User: Proline stands out at this site, recurring along the loops of my target, a DUF3237 domain-containing protein from Larsenimonas rhizosphaerae.

The target sequence is: MVDSYLSRARRAAFAVGLVFMTALGAAPAQALNIPSAPERPHLEALYEAVIHIGPTRSLGHGPNGERRVMPITGGTFKGERLEGEIKAGGGDRQLIRPNGTREQETSYEMKTVDGVTIKVRNETVVHDDLTGSAPYAMSYIHLSVPAGRYAWLNNYVVVGTLTPIPDEPRSMLLNAYRVMP

The starting design, a 73-residue minibinder, is: SEEELEAEIEELEAELREIERELRSLARQWFISTNNEEKDRLVAQLESLAKEYKSLIRELDEAEERLEEAQAQ

Folding the sequences together gives this model.
Amino acid sequence: MVDSYLSRARRAAFAVGLVFMTALGAAPAQALNIPSAPERPHLEALYEAVIHIGPTRSLGHGPNGERRVMPITGGTFKGERLEGEIKAGGGDRQLIRPNGTREQETSYEMKTVDGVTIKVRNETVVHDDLTGSAPYAMSYIHLSVPAGRYAWLNNYVVVGTLTPIPDEPRSMLLNAYRVMP
Amino acid sequence: SEEELEAEIEELEAELREIERELRSLARQWFISTNNEEKDRLVAQLESLAKEYKSLIRELDEAEERLEEAQAQ
């Protein structure tokens, strides 16, 4: 139990006339040193989503490349601490850069089995990063969650991977992870 | 009959591995394609192959059930 982290210094001070202090309340003059790098962050699984998609439609070419849209028609998500359905009506807006790199901004709502709506906005970069391995397809995932049982989700950096599902070609798999220290 | 079922299962498993490779190859091509007409053709191919894949999975499940029944006697 810690009544005050400063209280241990106070016992001596009362005996001496209480001129101390600022040493505990002020940063030392050496505060400008560059700290050691923290440990490398790691990823902790958060949820898996199967996202149902409609056909991609071109919006034409602009100064930065071709723009496309792809509707989101539904889906499901499941993780250790949350699960539910993906609402139809969201969408995926894409920019195909001249070099073939695809930028995607995906917006949709997830609804938990107990009725909470989570708003999702993903920013995904896709390109053929080939040495014979899978394409590069990585997301920054923005979750917006109302107060209550799932509000802890608002407090993390969330990233993810996007992959096709070979035997479900009108669906995509998103794996979401919390970035942890 | 047990030997016949085991041979059937091996053949189905080999067919499934080939189709899985093809599905993964087509899905990758679809995923990275920047051509909408190509993507539409690839989706059609994927849907057709996925139906065959799922049909073979059902055949494998049935053959495995029959093998289990034969082994229980």
């Amino acid at each position: 139990m810690v009544d005050s982290y400063l209280s241990r210094a106070r016992r001596a001070a009362f005996a001496v006339g209480l001129v101390f202090m600022t040493a505990l309340g002020a940063a030392p003059a050496q505060a400008l040193n560059i700290p050691s790098a923290p440990e490398r962050p790691h990823l902790e699984a958060l949820y898996e989503a199967v996202i149902h998609i409609g056909p991609t439609r071109s919006l034409g070419h602009g100064p930065n490349g071709e723009r496309r849209v792809m509707p989101i028609t539904g889906g499901t998500f499941k993780g250790e601490r949350l699960e539910g359905e993906i609402k139809a009506g969201g969408g995926d807006r894409q920019l195909i850069r001249p070099n073939g790199t695809r930028e995607q901004e995906t917006s949709y709502e997830m609804k938990t089995v107990d009725g909470v709506t989570i708003k999702v906005r993903n920013e995904t970069v896709v390109h053929d990063d080939l040495t014979g391995s899978a394409p590069y397809a990585m997301s920054y995932i923005h979750l917006s969650v109302p107060a209550g049982r799932y509000a802890w989700l608002n407090n993390y950096v969330v990233v993810g991977t996007l992959t096709p599902i070979p035997d479900e070609p009108r669906s995509m798999l998103l794996n979401a992870y919390r970035v942890m220290p | 009959s047990e030997e016949e079922l085991e041979a059937e299962i091996e053949e189905l498993e080999a067919e499934l591995r080939e189709i899985e490779r093809e599905l993964r190859s087509l899905a990758r091509q679809w995923f990275i394609s920047t051509n909408n007409e190509e993507k539409d053709r690839l989706v059609a191919q994927l849907e057709s192959l996925a139906k065959e894949y799922k049909s073979l999975i059902r055949e494998l499940d049935e053959a495995e059930e029959r093998l289990e029944e034969a082994q229980a006697q």

How do they meet?

Model: Every structure and binding outcome discussed here is computed, not measured. Two binder helices lie against the target loop spanning Pro164 to Arg170. Binder Phe31 nestles among hydrophobic target residues, including Val126, Leu162 and Met172, while binder Arg28 forms a salt bridge with target Asp128. Each mutant is compared with the reference, the best design so far.

User: What happens with isoleucine in place of the binder's Val43?

Model: Val43, on the second helix, only grazes target Pro169 and Arg170. The substitution is predicted to improve binding, and this mutant becomes the reference. Isoleucine rests against both residues, probably because its extra carbon closes a small gap.

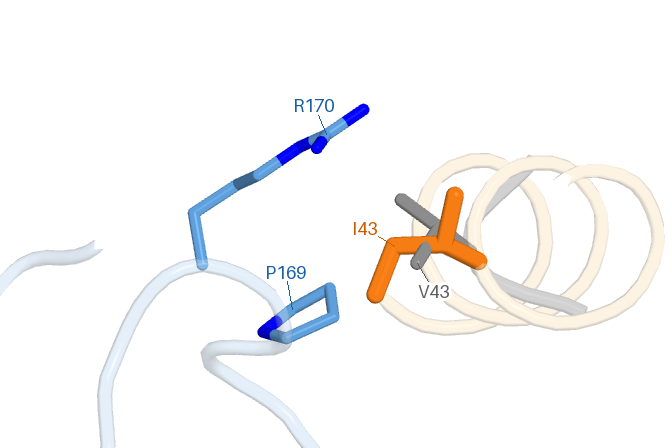
Isoleucine in place of Val43 near target Pro169 and Arg170, with the old side chain gray, the new one orange and target residues blue. Dashes in these pictures mark polar contacts in a single prediction; the text follows the consensus of the predictions, so the two can differ.

User: And tyrosine in place of Leu23?

Model: Leu23, on the binder's first helix, lies against target Pro166 and Asp167. Predicted affinity decreases sharply, so leucine stays. No reliable bound arrangement emerges, perhaps because the ring is too bulky to fit against this loop.

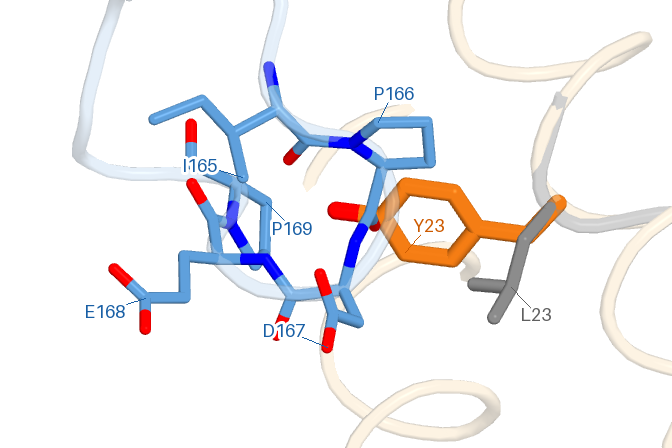
Tyrosine in place of Leu23, overlaid on the reference pose beside target Ile165 to Pro169.

User: What about isoleucine in place of Leu46?

Model: Leu46, on the binder's second helix, contacts target Pro169. This mutant is expected to be a weaker binder and is set aside. Isoleucine still reaches that proline, and binder Arg24 gains contact with target Pro166, but binder Tyr53 and Lys54 let go of target Asp167, and binder Glu47 of target Pro169. Branching nearer the backbone may alter how the helix sits.

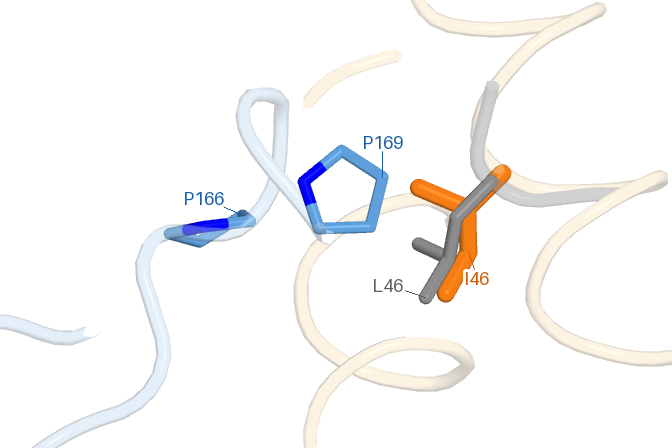
Isoleucine in place of Leu46, with target Pro166 and Pro169.

User: How does isoleucine in place of Arg24 fare?

Model: Arg24, on the binder's first helix, just brushes target Pro166. Predicted affinity is essentially unchanged, and the reference stands. Isoleucine makes equally faint contact, suggesting that this position contributes little.

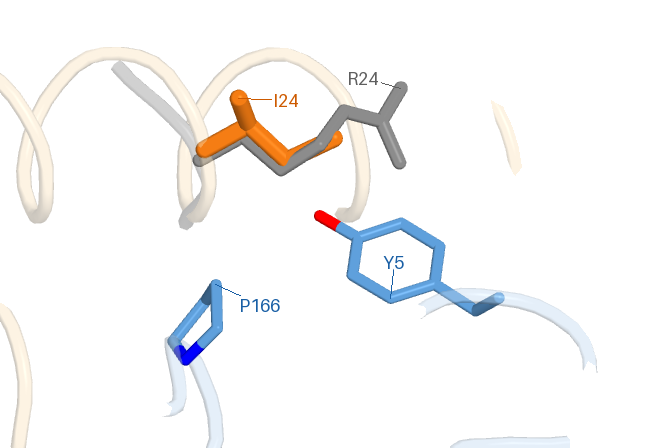
Isoleucine in place of Arg24, with target Tyr5 and Pro166.

User: What does phenylalanine in place of Leu46 do?

Model: It replaces the binder leucine that leans on target Pro169. The substitution is predicted to impair binding severely and is dropped. The binder cannot be placed with confidence; a rigid ring may need more room than the target loop allows.

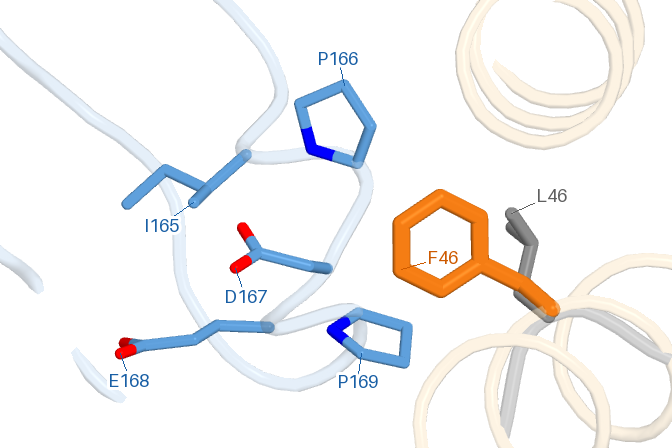
Phenylalanine in place of Leu46, overlaid on the reference pose beside target Ile165 to Pro169.

User: And tyrosine in place of Leu46?

Model: The same contact with target Pro169 is involved. This mutant is expected to be a much weaker binder, so leucine remains. Again there is no dependable pose, consistent with crowding that a hydroxyl group would not relieve.

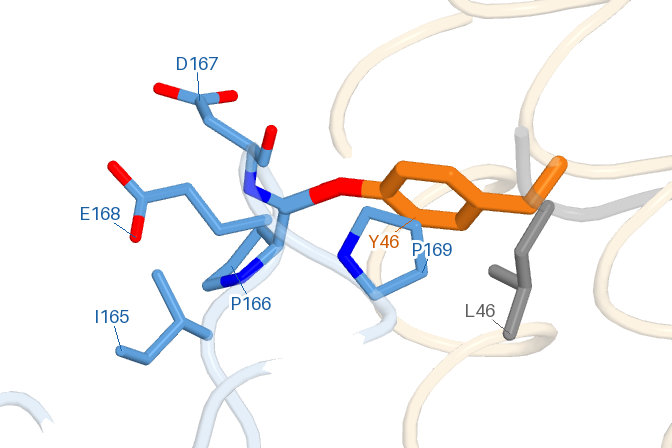
Tyrosine in place of Leu46, with target Ile165 to Pro169.

User: What about arginine in place of Trp30?

Model: Trp30, on the binder's first helix, touches target Ile53, Pro164 and Met172. Predicted affinity increases, and arginine joins Ile43 in the reference. It hydrogen bonds to the backbone of target Pro169. Binder Lys39 also leaves the like-charged target Arg102 and bonds to target Thr56, although binder Tyr53 and Lys54 loosen their hold on target Asp167. Arginine's flexible reach and hydrogen bond donors plausibly suit the loop's exposed carbonyls.

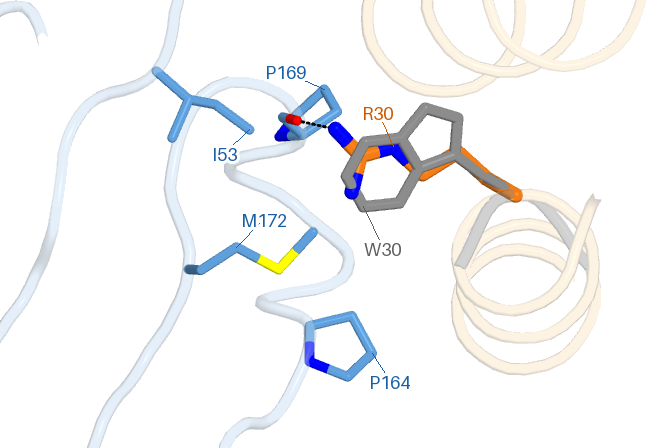
Arginine in place of Trp30, with target Ile53, Pro164, Pro169 and Met172.

User: With Arg30 present, how does tyrosine in place of Leu46 behave?

Model: Binder Leu46 still sits against target Pro169. The substitution is predicted to impair binding greatly and is not kept. Tyrosine contacts target Pro166 and Asp167, hydrogen bonding to the latter, but the binder shifts. Its Arg30 switches backbone partners, its Leu23 loses target Pro166 and its Thr34 loses target Gly100. Accommodating the ring apparently costs more than the new bond returns.

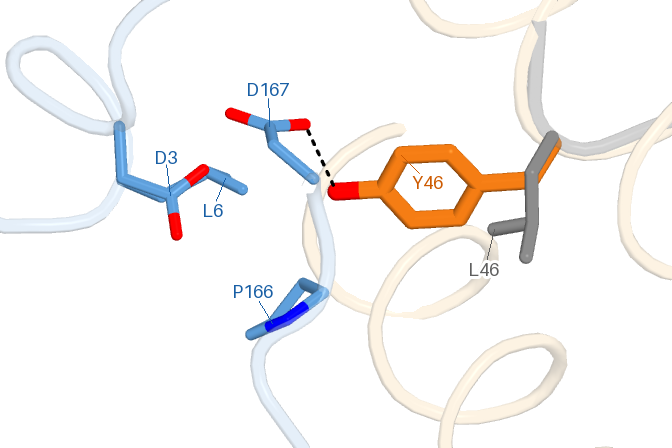
Tyrosine in place of Leu46, with the reference binder overlaid on the new pose near target Asp3, Leu6, Pro166 and Asp167.

User: What about glycine in place of Asn35 together with proline in place of Lys54?

Model: Asn35, in the binder's connecting loop, skims target Arg68, and Lys54, on its second helix, skims target Asp167. Predicted affinity decreases steeply, and neither substitution is retained. No trustworthy complex is modelled. Proline could disrupt the helix and glycine could slacken the loop, but their effects cannot be separated.

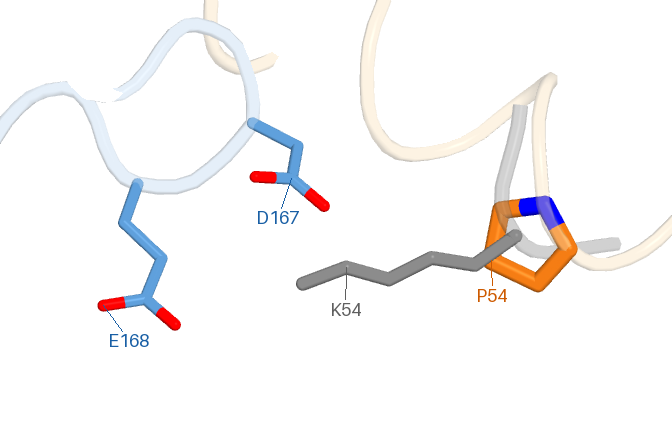
Proline in place of Lys54, with target Asp167 and Glu168.

User: And leucine in place of Ala50?

Model: Ala50, on the binder's second helix, sits against target Asp167. The mutant is expected to be a far weaker binder, so alanine stays. Its placement is uncertain, but a likely explanation is that the helix passes too close to the target here for a large side chain.

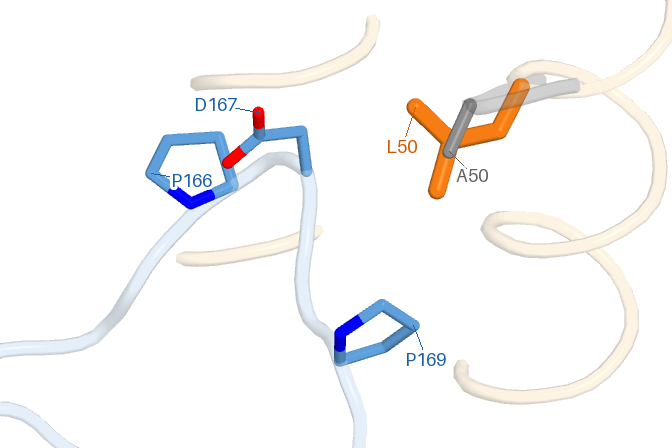
Leucine in place of Ala50, with target Pro166, Asp167 and Pro169.

User: What follows from tyrosine in place of Ser33 plus methionine in place of Glu47?

Model: Ser33, in the binder's loop, lightly touches target Arg68 and Arg102. Glu47, on its second helix, contacts target Pro169 and forms a salt bridge with target Arg170. The pair is predicted to impair binding heavily and is discarded. No convincing pose results. Losing the charge pair, adding bulk to the loop, or both could be responsible.

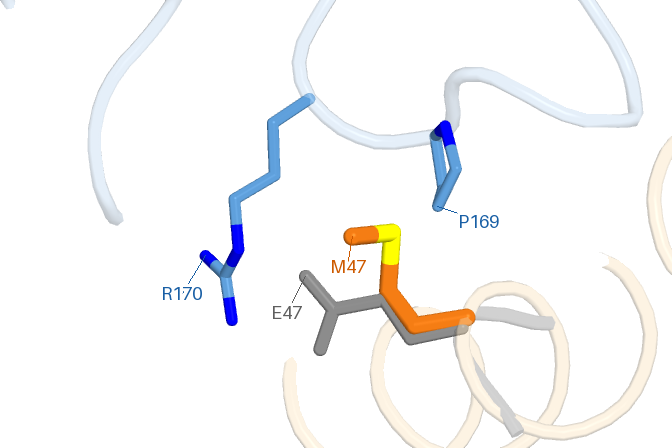
Methionine in place of Glu47, overlaid on the reference pose beside target Pro169 and Arg170.

User: How about tryptophan in place of Asn35?

Model: This binder loop residue has only marginal contact with target Arg68. Predicted affinity decreases greatly, leaving the reference as it is. Without a reliable pose, contacts cannot explain this, though the turn may depend on a conformation that asparagine adopts more readily.

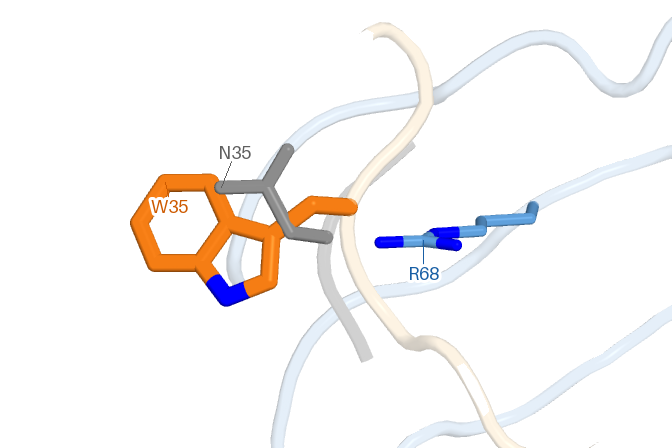
Tryptophan in place of Asn35, with target Arg68.

User: What about glycine in place of Leu46 with lysine in place of Tyr53?

Model: Both are on the binder's second helix, where Leu46 rests on target Pro169 and Tyr53 scarcely reaches target Asp167. This mutant is expected to be a stronger binder and becomes the reference. Glycine hardly meets the proline, while lysine lies against the aspartate and forms a salt bridge with it. Binder Arg30 now rests on target Pro169 and moves its hydrogen bond to the backbone of target Ile165. The backbone bond to target Arg68 passes from binder Thr34 to Ser33. The new charge pair, the freed space or both may help, since neither substitution appears alone.

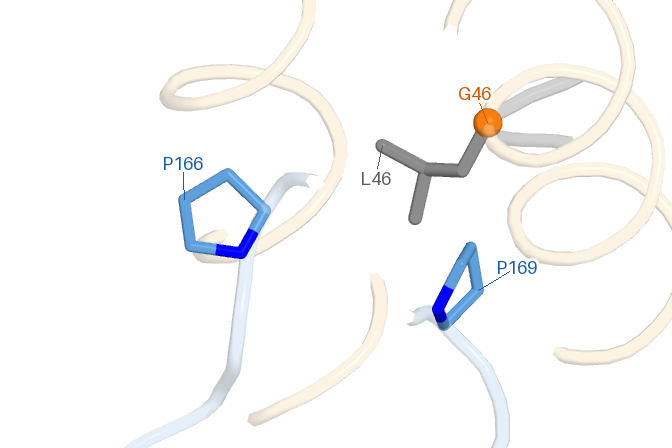
Glycine in place of Leu46, with target Pro166 and Pro169.

User: And serine in place of Thr34?

Model: Thr34, in the binder's loop, contacts target Ile96. The mutant is expected to bind about as well as the reference, which keeps threonine. Serine preserves the contact, so the methyl group seems dispensable.

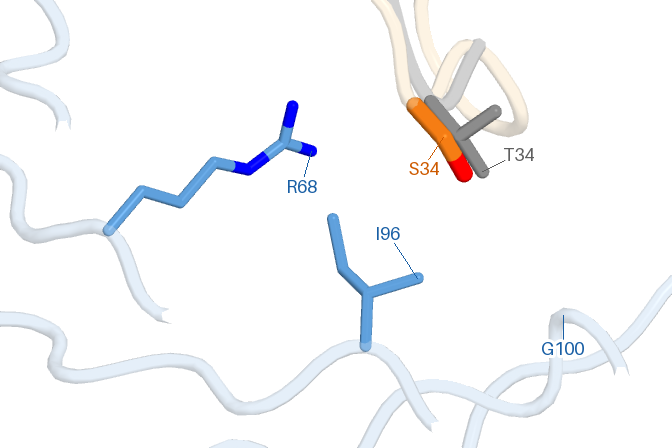
Serine in place of Thr34, with target Arg68, Ile96 and Gly100.

User: What about glutamine in place of Glu20 with aspartate in place of Arg24?

Model: On the binder's first helix, Glu20 has no consistent target partner, while Arg24 now leans on target Pro166. Predicted affinity stays about level, and neither substitution is carried forward. Both new residues graze that proline, and glutamine also brushes target Asp167. These positions probably lie on a tolerant rim of the interface.

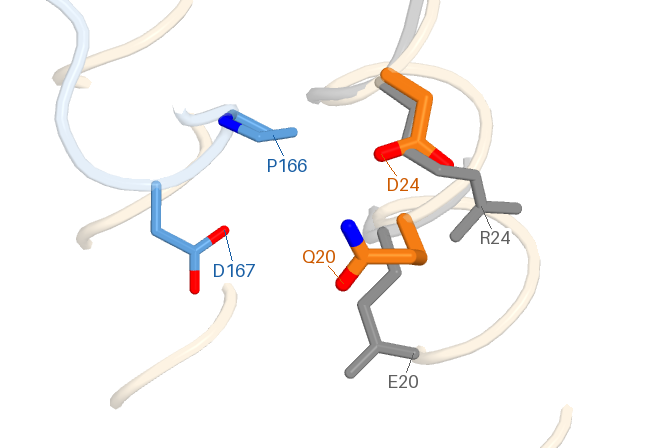
Glutamine in place of Glu20 and aspartate in place of Arg24, with target Pro166 and Asp167.

User: And proline in place of Arg30 with arginine in place of Glu47?

Model: Binder Arg30 bonds to the backbone of target Ile165, binder Glu47 pairs with target Arg170, and both touch target Pro169. The combination is predicted to impair binding drastically and is rejected. The modelled binder finds no clear position. Proline cannot donate the hydrogen bond and may distort the helix, while the new arginine would face a like charge; either could account for the loss.

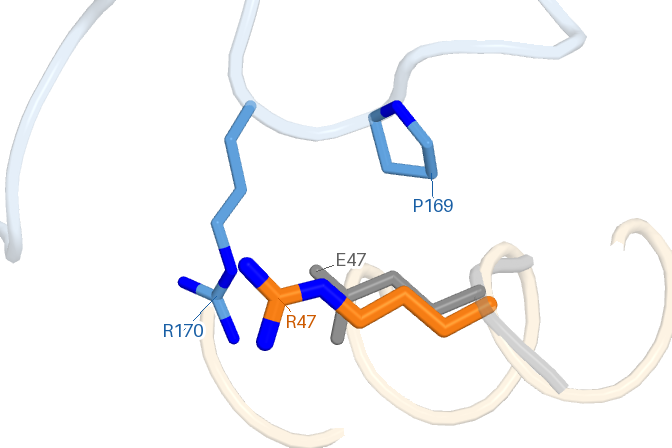
Arginine in place of Glu47, overlaid on the reference pose beside target Pro169 and Arg170.

User: Which design comes out best overall?

Model: It carries arginine in place of Trp30, isoleucine in place of Val43, glycine in place of Leu46 and lysine in place of Tyr53. It is expected to be a much stronger binder than the starting design, and its interface is modelled with confidence.

Its sequence is: SEEELEAEIEELEAELREIERELRSLARQRFISTNNEEKDRLIAQGESLAKEKKSLIRELDEAEERLEEAQAQ

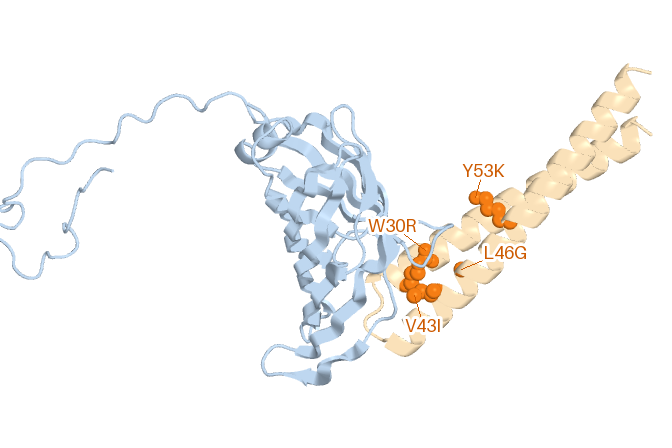
The whole final complex, with the target pale blue, the binder pale orange and side chains that differ from the start as orange spheres.

User: So what does this target want from a binder?

Model: The predictions favor a close, uncrowded fit around the target's proline-rich loop, with polar partners for its backbone and charges. On the binder, that means arginine at position 30 to reach the loop's backbone, medium aliphatic side chains at 23 and 43 against target Pro166 and Pro169 respectively, and a small residue at 50. Glycine at 46 and lysine at 53 are favored as a pair. The binder's Lys53 and Glu47 complement target Asp167 and Arg170, though no mutant isolates either salt bridge.

The modelled interface also rests on binder Phe31 in its hydrophobic pocket, with binder Ala27 and Ile32 packing nearby, binder Arg28 paired with target Asp128, and binder Asn36 bonded to target Arg68. These are never varied, so their importance is inferred from contacts alone. Binder positions 20, 24 and 34 tolerate the substitutions tried.

The predictions disfavor tyrosine at binder position 23, tryptophan at 35, isoleucine or aromatic rings at 46, and leucine at 50. Double mutants also argue, less directly, against putting proline in the helices or giving up the negative charge at 47.